Q: What is the target?

A: It is a TetR family transcriptional regulator from Bacteroidia, or possibly one domain of it.

Q: The binder is a nanobody, and both chains are numbered sequentially, with no antibody scheme.

The target is MSLENSSLTPSQDANRTAILDASRDLFARFGYKKTTMEDIAMALRKGKSSLYYYFKNKEEIFQAVIELESELLHSKLQEVVKTGGDAAQKLRNYVTIRMETIGQLENYQKVLKEDLYGGYDFLGSYKQKGDELEEGLLKTILDEGVATHVFHVKNTRLGAIGIVTALRGLEIPLFRGSANAEDLSLQLDNILNILFYGVMKR

The starting nanobody is QVQLQESGGGLVQPGGSLRLSCAASGSIFSKNDVGWYRQVPGKERELVATIYSFGGEIFADSARGRFTISRGNAKNTVYLQMNNLKPEDTAVYYCWSAHPLRIGERTWGQGTQVTVSS

Co-folded model of the target and the binder:
């Protein structure tokens, strides 16, 4: 967790959280570029000075919003890896829960789309950290599957990188046109069929 | 502030069934992640099942194939249907709820005892 969070009182934490909640909604509805510090302050019925106590600028707020959404995604993926079930079920749940959760994270989706097309420079290191975390989680699942004779994967590190890369590459097509939950579920069934055909031991 | 109340526990013979209910005070329940944990005395709570706000479900190994989880939207209630119960399912079962966009903020019920006689 951020060191800034550890230095706040409970009342200050609640205020910071309220700023992030209001900002997340505004960024999702109007976009990062069109949302101003004044818009956020007005949504909270506060002066802009109260925002500047916690955040230097809009960019810092947006980074905190993306961190919040990313932590939520990663928390759910870590739960999948640590639950019971065989490796095949963990991999199925990983893909399904990953993509369904991203479907709920509107600001995260916007960052992913813009990063693919030359988005915000300040987000580059965050994307790399996310990829590294997911590669580790997927390698854990693949290693388990090889050890229990469920998967046939010679190099689980490269397998994990391949899966992360494939899932990243599919994010824009899957979320294009604001697809509903039913469309996403159907597309995920197709992705899972391809993935399992590639990794399952005969 | 959401408050959770579990019900439906009790004594059942091996192979039997129980349906646990978790009712929430308030209307936010249908938009939350909701799930069940269980605890055997002297052990940590363990996952039984989760139903996410988007409808996805996960189950612990011990529950998969025997338990189902569902929402009763009209009553702001979540159900855990437990079939083919075994003595090792004996535990206190806790319902929990969390906002899907907040980390680490789970509301827990008081628990309901399930006892499967050996």
């Amino acid at each position: 967790m951020s060191l800034e969070n550890s230095s706040l009182t409970p009342s200050q934490d609640a205020n910071r959280t309220a700023i992030l909640d209001a900002s997340r909604d505004l960024f999702a509805r109007f976009g990062y570029k069109k949302t101003t510090m004044e818009d956020i302050a007005m949504a909270l019925r506060k002066g802009k000075s109260s925002l500047y106590y916690y955040f230097k600028n809009k960019e810092e707020i947006f980074q905190a919003v993306i961190e919040l959404e990313s932590e939520l995604l990663h928390s759910k993926l870590q739960e999948v890896v640590k639950t019971g079930g065989d490796a095949a079920q963990k991999l199925r749940n990983y893909v399904t829960i990953r993509m369904e959760t991203i479907g709920q994270l509107e600001n995260y989706q916007k960052v992913l789309k813009e990063d693919l097309y030359g988005g915000y420079d300040f987000l580059g290191s965050y994307k790399q950290k996310g990829d590294e975390l997911e590669e580790g989680l997927l390698k854990t699942i693949l290693d388990e599957g090889v050890a229990t004779h469920v998967f046939h994967v010679k190099n689980t590190r490269l397998g994990a990188i391949g899966i992360v890369t494939a899932l990243r590459g599919l994010e824009i097509p899957l979320f294009r046109g604001s697809a509903n939950a039913e469309d996403l579920s159907l597309q995920l069934d197709n992705i899972l069929n391809i993935l399992f055909y590639g990794v399952m031991k005969r | 502030q959401v408050q959770l109340q579990e019900s439906g526990g009790g004594l059942v013979q091996p192979g039997g069934s129980l349906r646990l209910s978790c009712a929430a005070s308030g209307s936010i329940f249908s938009k939350n992640d909701v799930g069940w944990y269980r605890q055997v005395p002297g052990k940590e709570r363990e996952l039984v099942a989760t139903i996410y706000s988007f409808g996805g479900e996960i189950f612990a190994d011990s529950a998969r194939g025997r338990f189902t989880i569902s929402r009763g939207n009209a009553k702001n209630t979540v159900y855990l249907q437990m079939n083919n119960l075994k003595p090792e399912d004996t535990a206190v079962y806790y319902c929990w709820s969390a906002h899907p966009l907040r980390i680490g903020e789970r509301t827990w019920g008081q628990g309901t005892q399930v006892t499967v006689s050996s």

Where does it sit?

A: It lies across a mostly helical surface. The target's charged Lys76 and Glu79 and hydrophobic Ile97 meet the nanobody's CDR loops, while its loop at Gly84 and Gly85 meets the framework. All structures and outcomes here are computed, not measured.

Q: The first mutant changes the nanobody's Asp33 to Ala and Phe54 to Ser. Asp33 in CDR1 forms a salt bridge with the target's Lys76, and Phe54 in CDR2 rests against its Ile97 and Glu100. What happens?

A: The pair is predicted to weaken binding greatly, and no reliable placement emerges. Losing a charge pair and a hydrophobic ring could each be responsible. The starting design stays.

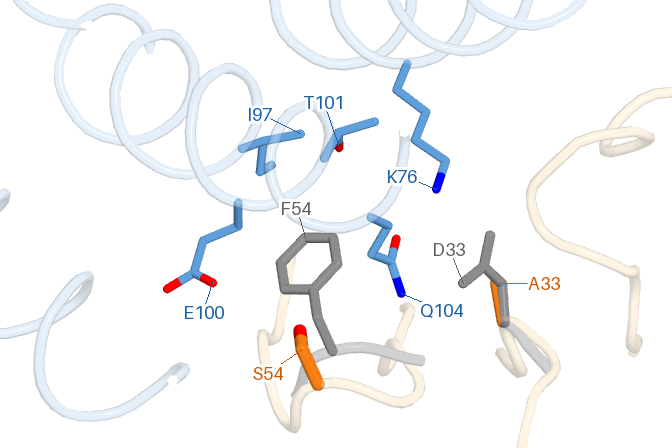
Asp33 to Ala and Phe54 to Ser are overlaid on the earlier pose near the target's Lys76, Ile97 and Glu100, with old side chains gray, new ones orange and target residues blue. These views use one predicted model apiece and draw its polar contacts as dashes; a bond that most other predictions lack is treated as absent in the text.

Q: What about Tyr52 to Val with Ile103 to Val? Tyr52 in CDR2 lies against the target's Lys76 and Ile97 and hydrogen bonds to Glu79. Ile103 in CDR3 grazes the target's Leu68.

A: This is a much poorer predicted binder, with an uncertain position. Valine may be too short to replace the ring at 52, though the changes cannot be separated.

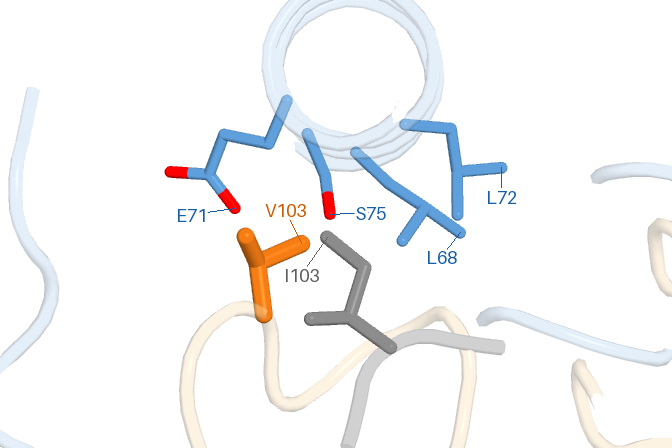
Ile103 to Val is shown with the target's Leu68, Glu71, Leu72 and Ser75.

Q: And Phe54 to Trp with Arg102 to Phe? Phe54 covers the target's Ile97 and Glu100, while Arg102 in CDR3 brushes its Asp21 and Leu72.

A: The mutant scores far below the start and has no trustworthy pose. Tryptophan may be too bulky, or the positive charge near Asp21 may be missed.

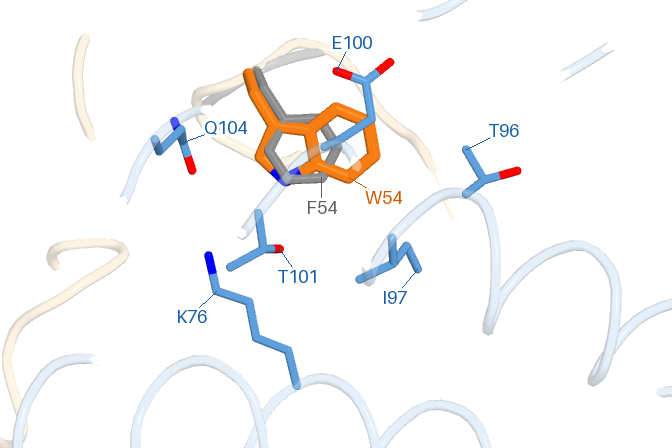
Phe54 to Trp is overlaid on the earlier pose near the target's Ile97 and Glu100.

Q: Next are Gly56 to Leu in CDR2 and Gly104 to Leu in CDR3. Neither glycine touches the target consistently.

A: Together they are computed to be highly favorable, and this becomes the best design so far. Leu56 settles against the target's Asn93, Thr96 and Ile97, while Leu104 just reaches its Leu68. Newly buried nonpolar surface probably explains the gain, which comes despite the binder's Arg102 nearing the like-charged Arg24 of the target.

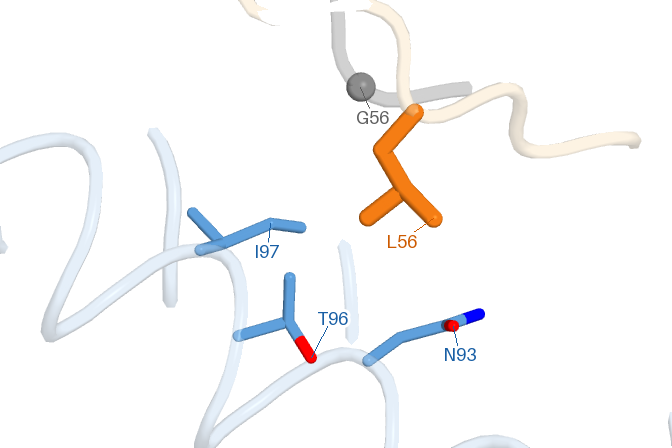
Gly56 to Leu is shown with the target's Asn93, Thr96 and Ile97.

Q: On that design, how do Tyr52 to Arg and Arg102 to Ala fare? Tyr52 keeps its original partners. Arg102, though close to the target's Arg24, now forms salt bridges with its Asp21 and Asp25.

A: They are predicted to be strongly deleterious, and the binding geometry is unresolved. Alanine cannot form those bridges, and arginine at 52 might be repelled by the target's Lys76.

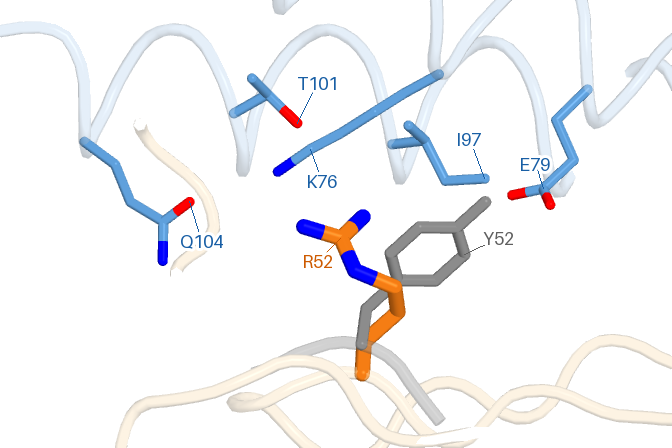
Tyr52 to Arg is overlaid on the earlier pose near the target's Lys76, Glu79 and Ile97.

Q: What of Tyr52 to Phe with Ile103 to Tyr? The Tyr52 hydroxyl bonds to the target's Glu79, and Ile103 now leans on its Leu72.

A: This is a better predicted binder and takes over as the best design so far. Phe52 still meets the target's Lys76 and Ile97, while Tyr103 lies along Ser75, Lys76 and Glu79 and supplies the hydrogen bond to Glu79. The binder's Leu104 gains the target's Glu71, though Ile58 loses Glu79. Broader coverage of this helix plausibly helps.

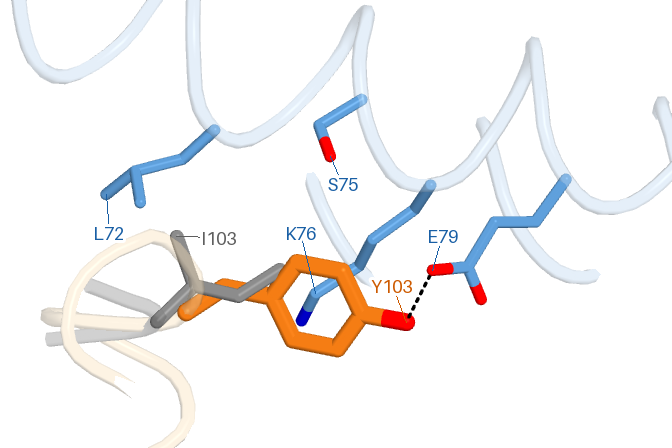
Ile103 to Tyr is shown with the target's Leu72, Ser75, Lys76 and Glu79.

Q: Then come His99 to Pro and Arg106 to Lys, both in CDR3. His99 has no lasting target contact, and Arg106 forms a salt bridge with the target's Glu79.

A: The pair is predicted to strengthen binding and is carried into the best design so far. Neither new residue holds onto the target. The binder's Tyr103 also slips off Glu79, and its Leu101 off the target's Gln104. The contacts do not explain the gain, although proline might stiffen the loop.

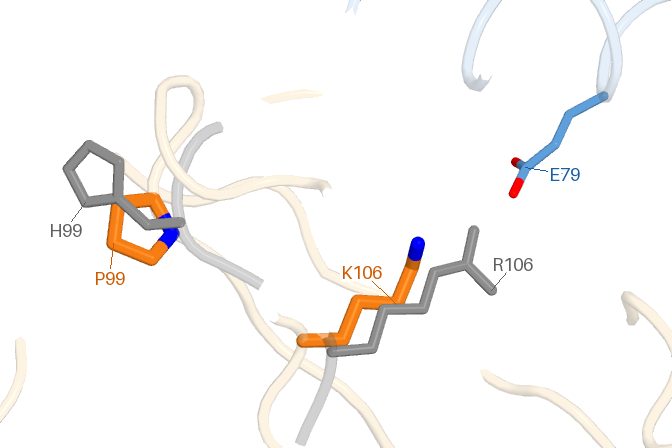
Arg106 to Lys and His99 to Pro are shown with the target's Glu79.

Q: Suppose Phe52 goes to Asp and Leu56 to Gln. Phe52 touches the target's Lys76 and Ile97, and Leu56 its Asn93, Thr96 and Ile97.

A: That is computed to be very unfavorable, with no dependable pose. Polar side chains probably make poor cover for Ile97, even though aspartate could in principle pair with Lys76.

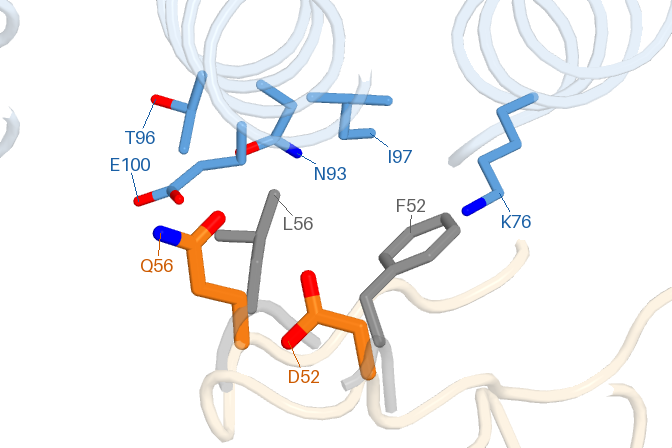
Phe52 to Asp and Leu56 to Gln are overlaid on the earlier pose near the target's Lys76, Asn93, Thr96 and Ile97.

Q: How about Tyr103 to Asp, with Lys106 back to Arg? Tyr103 spans the target's Leu72, Ser75 and Lys76, while Lys106 has no regular partner.

A: The mutant scores far below the best design so far. Asp103 only skims Leu72. Arg106 regains its bridge to the target's Glu79 and Leu101 returns to the target's Gln104, but these apparently cannot make up for the missing ring.

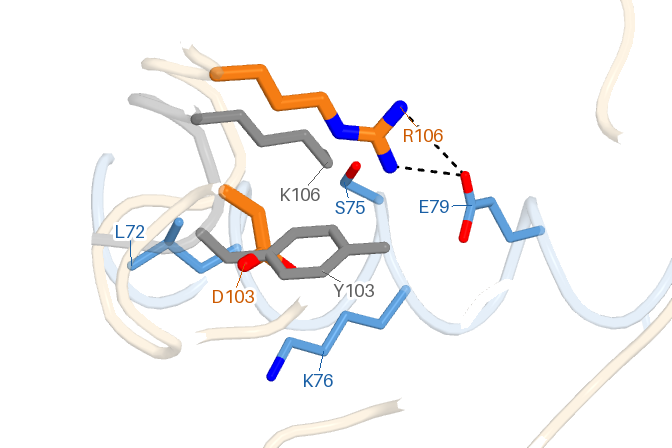
Tyr103 to Asp and Lys106 to Arg are shown with the target's Leu72, Ser75, Lys76 and Glu79.

Q: And Pro100 to Phe with Tyr103 to Phe? Pro100 in CDR3 lightly touches the target's Leu72, Lys76 and Gln104, and Tyr103 lies along Leu72, Ser75 and Lys76.

A: Predicted binding weakens sharply, and the nanobody cannot be placed with confidence. Replacing proline with a large ring may disturb the loop, but the lost hydroxyl could also matter.

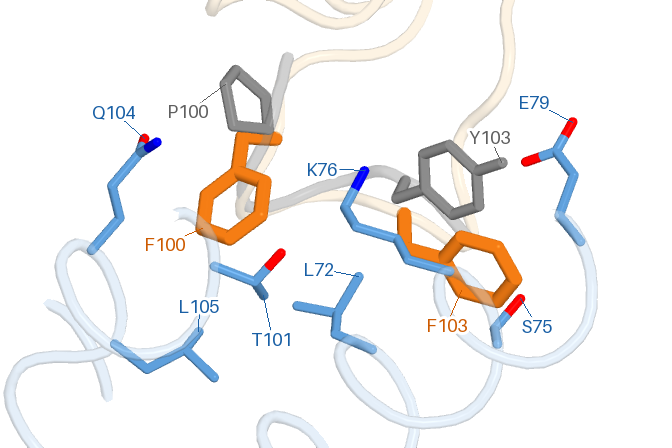
Pro100 to Phe and Tyr103 to Phe are shown with the target's Leu72, Lys76, Glu79 and Gln104.

Q: What if Phe52 returns to Tyr and Phe54 changes to Met? Both rings touch the target's Ile97, with Phe52 also on Lys76 and Phe54 on Glu100.

A: It is a poorer predicted binder. Both positions keep those partners. Tyr52 hydrogen bonds to the target's Glu79 and Tyr103 touches it again, but the framework's Tyr37 loses its own bond to that glutamate. The hydroxyl may merely trade one bond for another, and flexible methionine may fit less snugly than a ring.

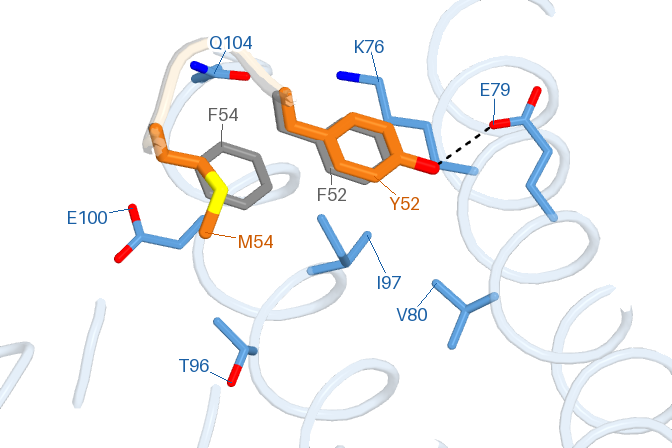
Phe52 to Tyr and Phe54 to Met are shown with the target's Lys76, Glu79, Ile97 and Glu100.

Q: Next are Ile58 to Leu and Leu104 to Ala. Ile58 in CDR2 contacts the target's Thr83, and Leu104 its Glu71 and Leu72.

A: These are predicted to be deleterious. Leu58 adds the target's Asn93 and Ile97, but Ala104 falls out of contact. The binder's Leu101 replaces Tyr103 against the target's Leu72, and hydrogen bonds involving backbone appear elsewhere. The lost bulk at 104 may outweigh these additions.

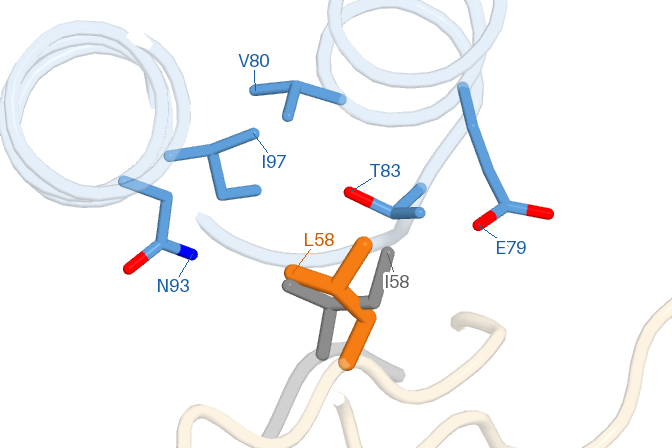
Ile58 to Leu is shown with the target's Thr83, Asn93 and Ile97.

Q: What about Phe52 to Asn with Leu101 to Ser? Phe52 sits against the target's Lys76 and Ile97, and the backbone of Leu101 in CDR3 hydrogen bonds to its Arg24.

A: The combination is computed to be strongly unfavorable and yields no credible pose. Serine could still make a backbone bond, so lost hydrophobic bulk at either position is the likelier cause.

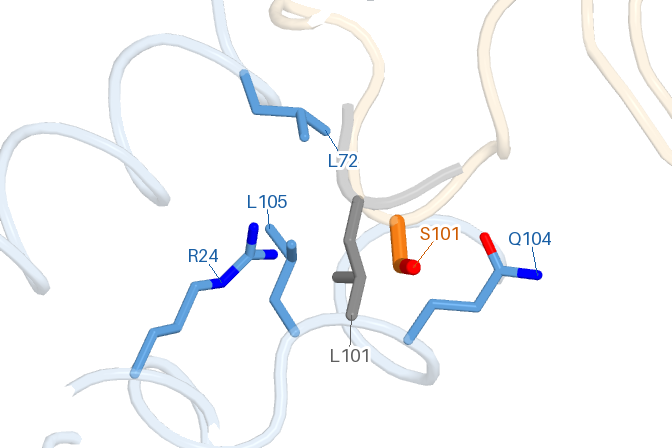
Leu101 to Ser is shown with the target's Arg24, Leu72, Gln104 and Leu105.

Q: And Phe59 to Tyr with Tyr103 to Thr? Phe59 in CDR2 makes a backbone-to-backbone hydrogen bond with the target's Gly84, and Tyr103 covers its Leu72, Ser75 and Lys76.

A: This one scores far below the best design so far. Tyr59 keeps the bond and Leu101 gains the target's Gln104, but Thr103 only brushes its Thr17, Asp21 and Leu72. That again suggests the ring at 103 matters.

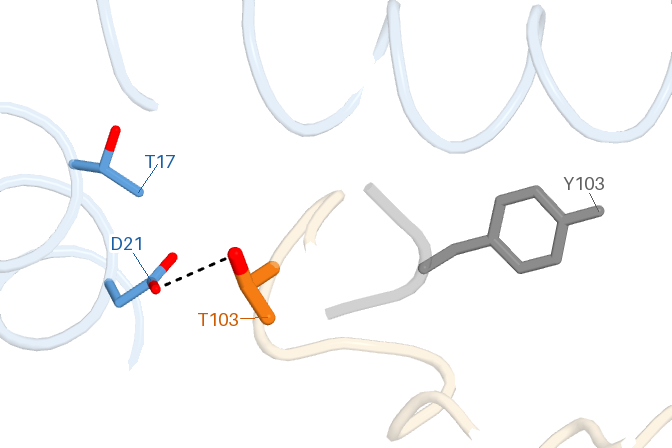
Tyr103 to Thr is shown near the target's Thr17 and Asp21, with the old binder overlaid on the new pose.

Q: How do Asp33 to Glu and Ser53 to Thr do? Asp33 pairs with the target's Lys76, and Ser53 in CDR2 hydrogen bonds to its Gln104.

A: They are predicted to weaken binding. Both interactions survive, but the binder's Tyr37 loses its bond to the target's Glu79, and Tyr103 shifts from Leu72 toward Glu79. The larger side chains may nudge the interface out of place.

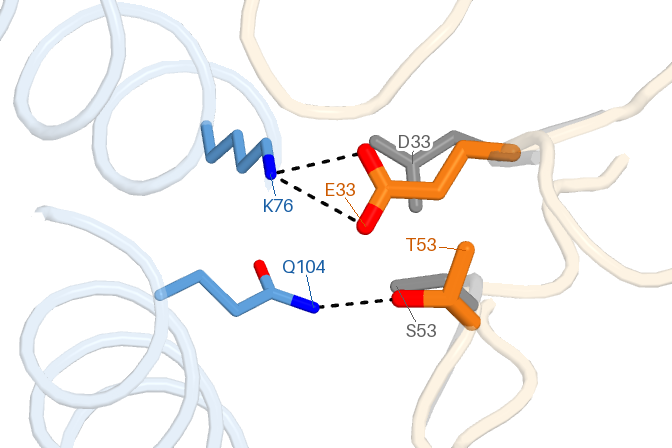
Asp33 to Glu and Ser53 to Thr are shown with the target's Lys76 and Gln104.

Q: What of Arg102 to Lys with Leu104 to Phe? Arg102 forms a salt bridge with the target's Asp21, and Leu104 rests on its Glu71 and Leu72.

A: The result is a poorer predicted binder. Lys102 keeps the bridge, and Phe104 spreads to the target's Leu68 and Ser75. However, Tyr103 gives up Leu72 and Ser75 for Glu79, so the new ring may crowd its neighbor.

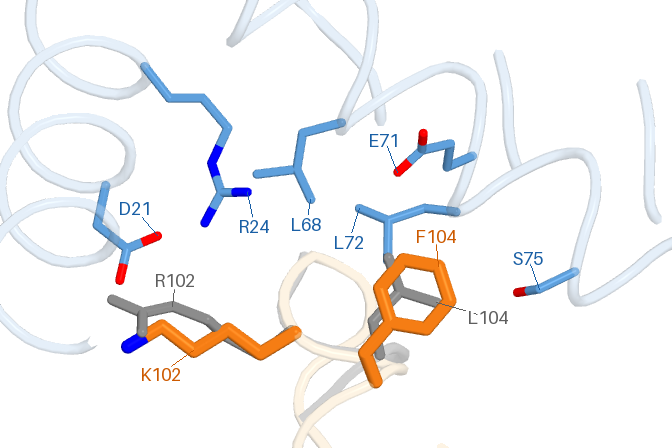
Arg102 to Lys and Leu104 to Phe are shown with the target's Asp21, Leu68, Glu71, Leu72 and Ser75.

Q: Then Pro100 to Tyr with Tyr103 to Leu? Pro100 grazes the target's Leu72, Lys76 and Gln104, and Tyr103 lies on Leu72, Ser75 and Lys76.

A: The pair is predicted to be highly deleterious. Tyr100 meets the target's Lys76 and Gln104 and hydrogen bonds to its Thr101, while Leu103 moves to Leu68. Despite gains elsewhere, the binder's Tyr37 and Ser53 lose their hydrogen bonds and Phe52 leaves Lys76. The reshaped CDR3 seems to dislodge established contacts.

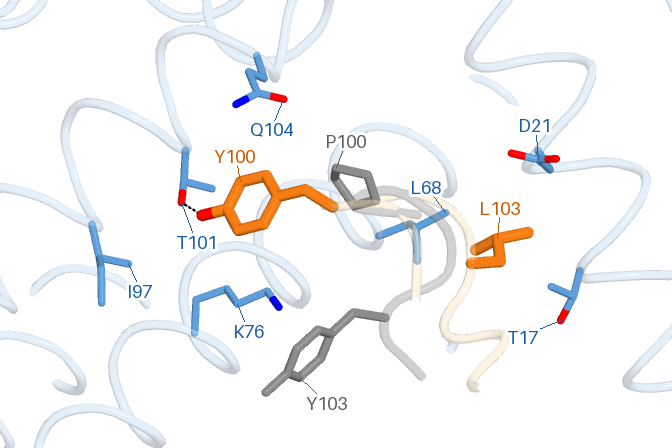
Pro100 to Tyr and Tyr103 to Leu are shown near the target's Leu68, Lys76, Thr101 and Gln104, with the old binder overlaid on the new pose.

Q: And Pro100 to Tyr with Leu104 to Thr? Pro100 has those same light contacts, and Leu104 sits on the target's Glu71 and Leu72.

A: It scores far below the best design so far. Tyr100 rests on the target's Gln104, and Thr104 makes only glancing contact with Glu71, Leu72 and Ser75. A disturbed loop and thinner hydrophobic cover could both contribute.

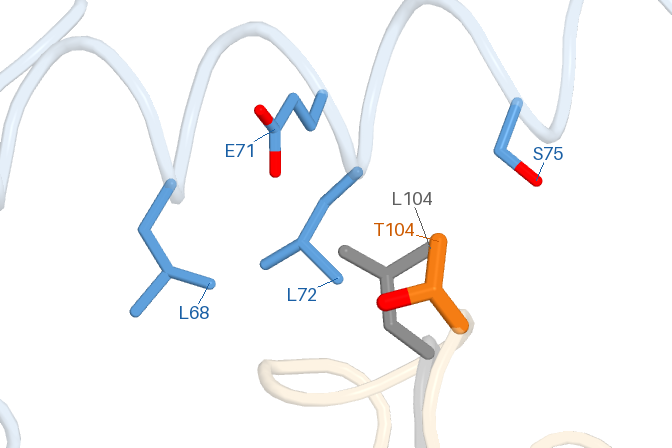
Leu104 to Thr is shown with the target's Leu68, Glu71, Leu72 and Ser75.

Q: Which design comes out best overall?

A: The one carrying Tyr52 to Phe, Gly56 to Leu, His99 to Pro, Ile103 to Tyr, Gly104 to Leu and Arg106 to Lys. It is a far better predicted binder than the start, with a confidently modelled interface.

Its sequence is QVQLQESGGGLVQPGGSLRLSCAASGSIFSKNDVGWYRQVPGKERELVATIFSFGLEIFADSARGRFTISRGNAKNTVYLQMNNLKPEDTAVYYCWSAPPLRYLEKTWGQGTQVTVSS

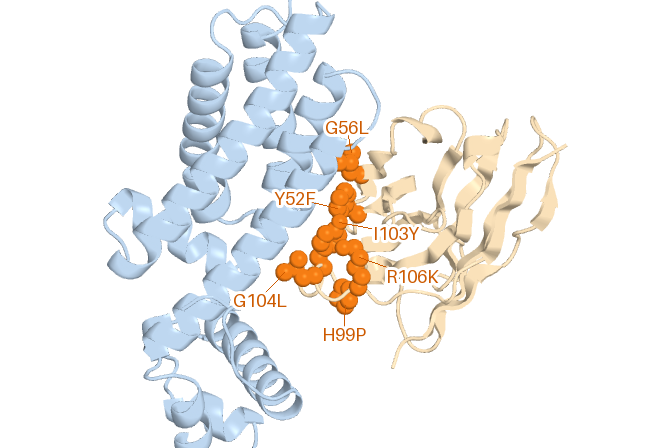
The final complex shows the target in pale blue and the binder in pale orange, with side chains that differ from the start as orange spheres.

Q: What does this target want from a binder?

A: The predictions favor hydrophobic cover on two patches. Around the target's Ile97, that means phenylalanines at binder positions 52 and 54 and leucine at 56. Along the helix from Glu71 to Lys76, it means tyrosine at 103 and a medium-sized leucine at 104.

Polar contacts frame these patches. The binder's Asp33 pairs with the target's Lys76 and Arg102 with Asp21, while Ser53 hydrogen bonds to Gln104 and Tyr37 to Glu79. The backbones of the binder's Phe59 and Leu101 hold the target's Gly84 and Arg24.

The predictions disfavor small or charged residues at 52 and 103, large rings in place of Pro100, and shrinking or enlarging Leu104. An added salt bridge or hydrogen bond does not guarantee stronger predicted binding. Because every mutant combines two changes, each single-position preference remains an inference.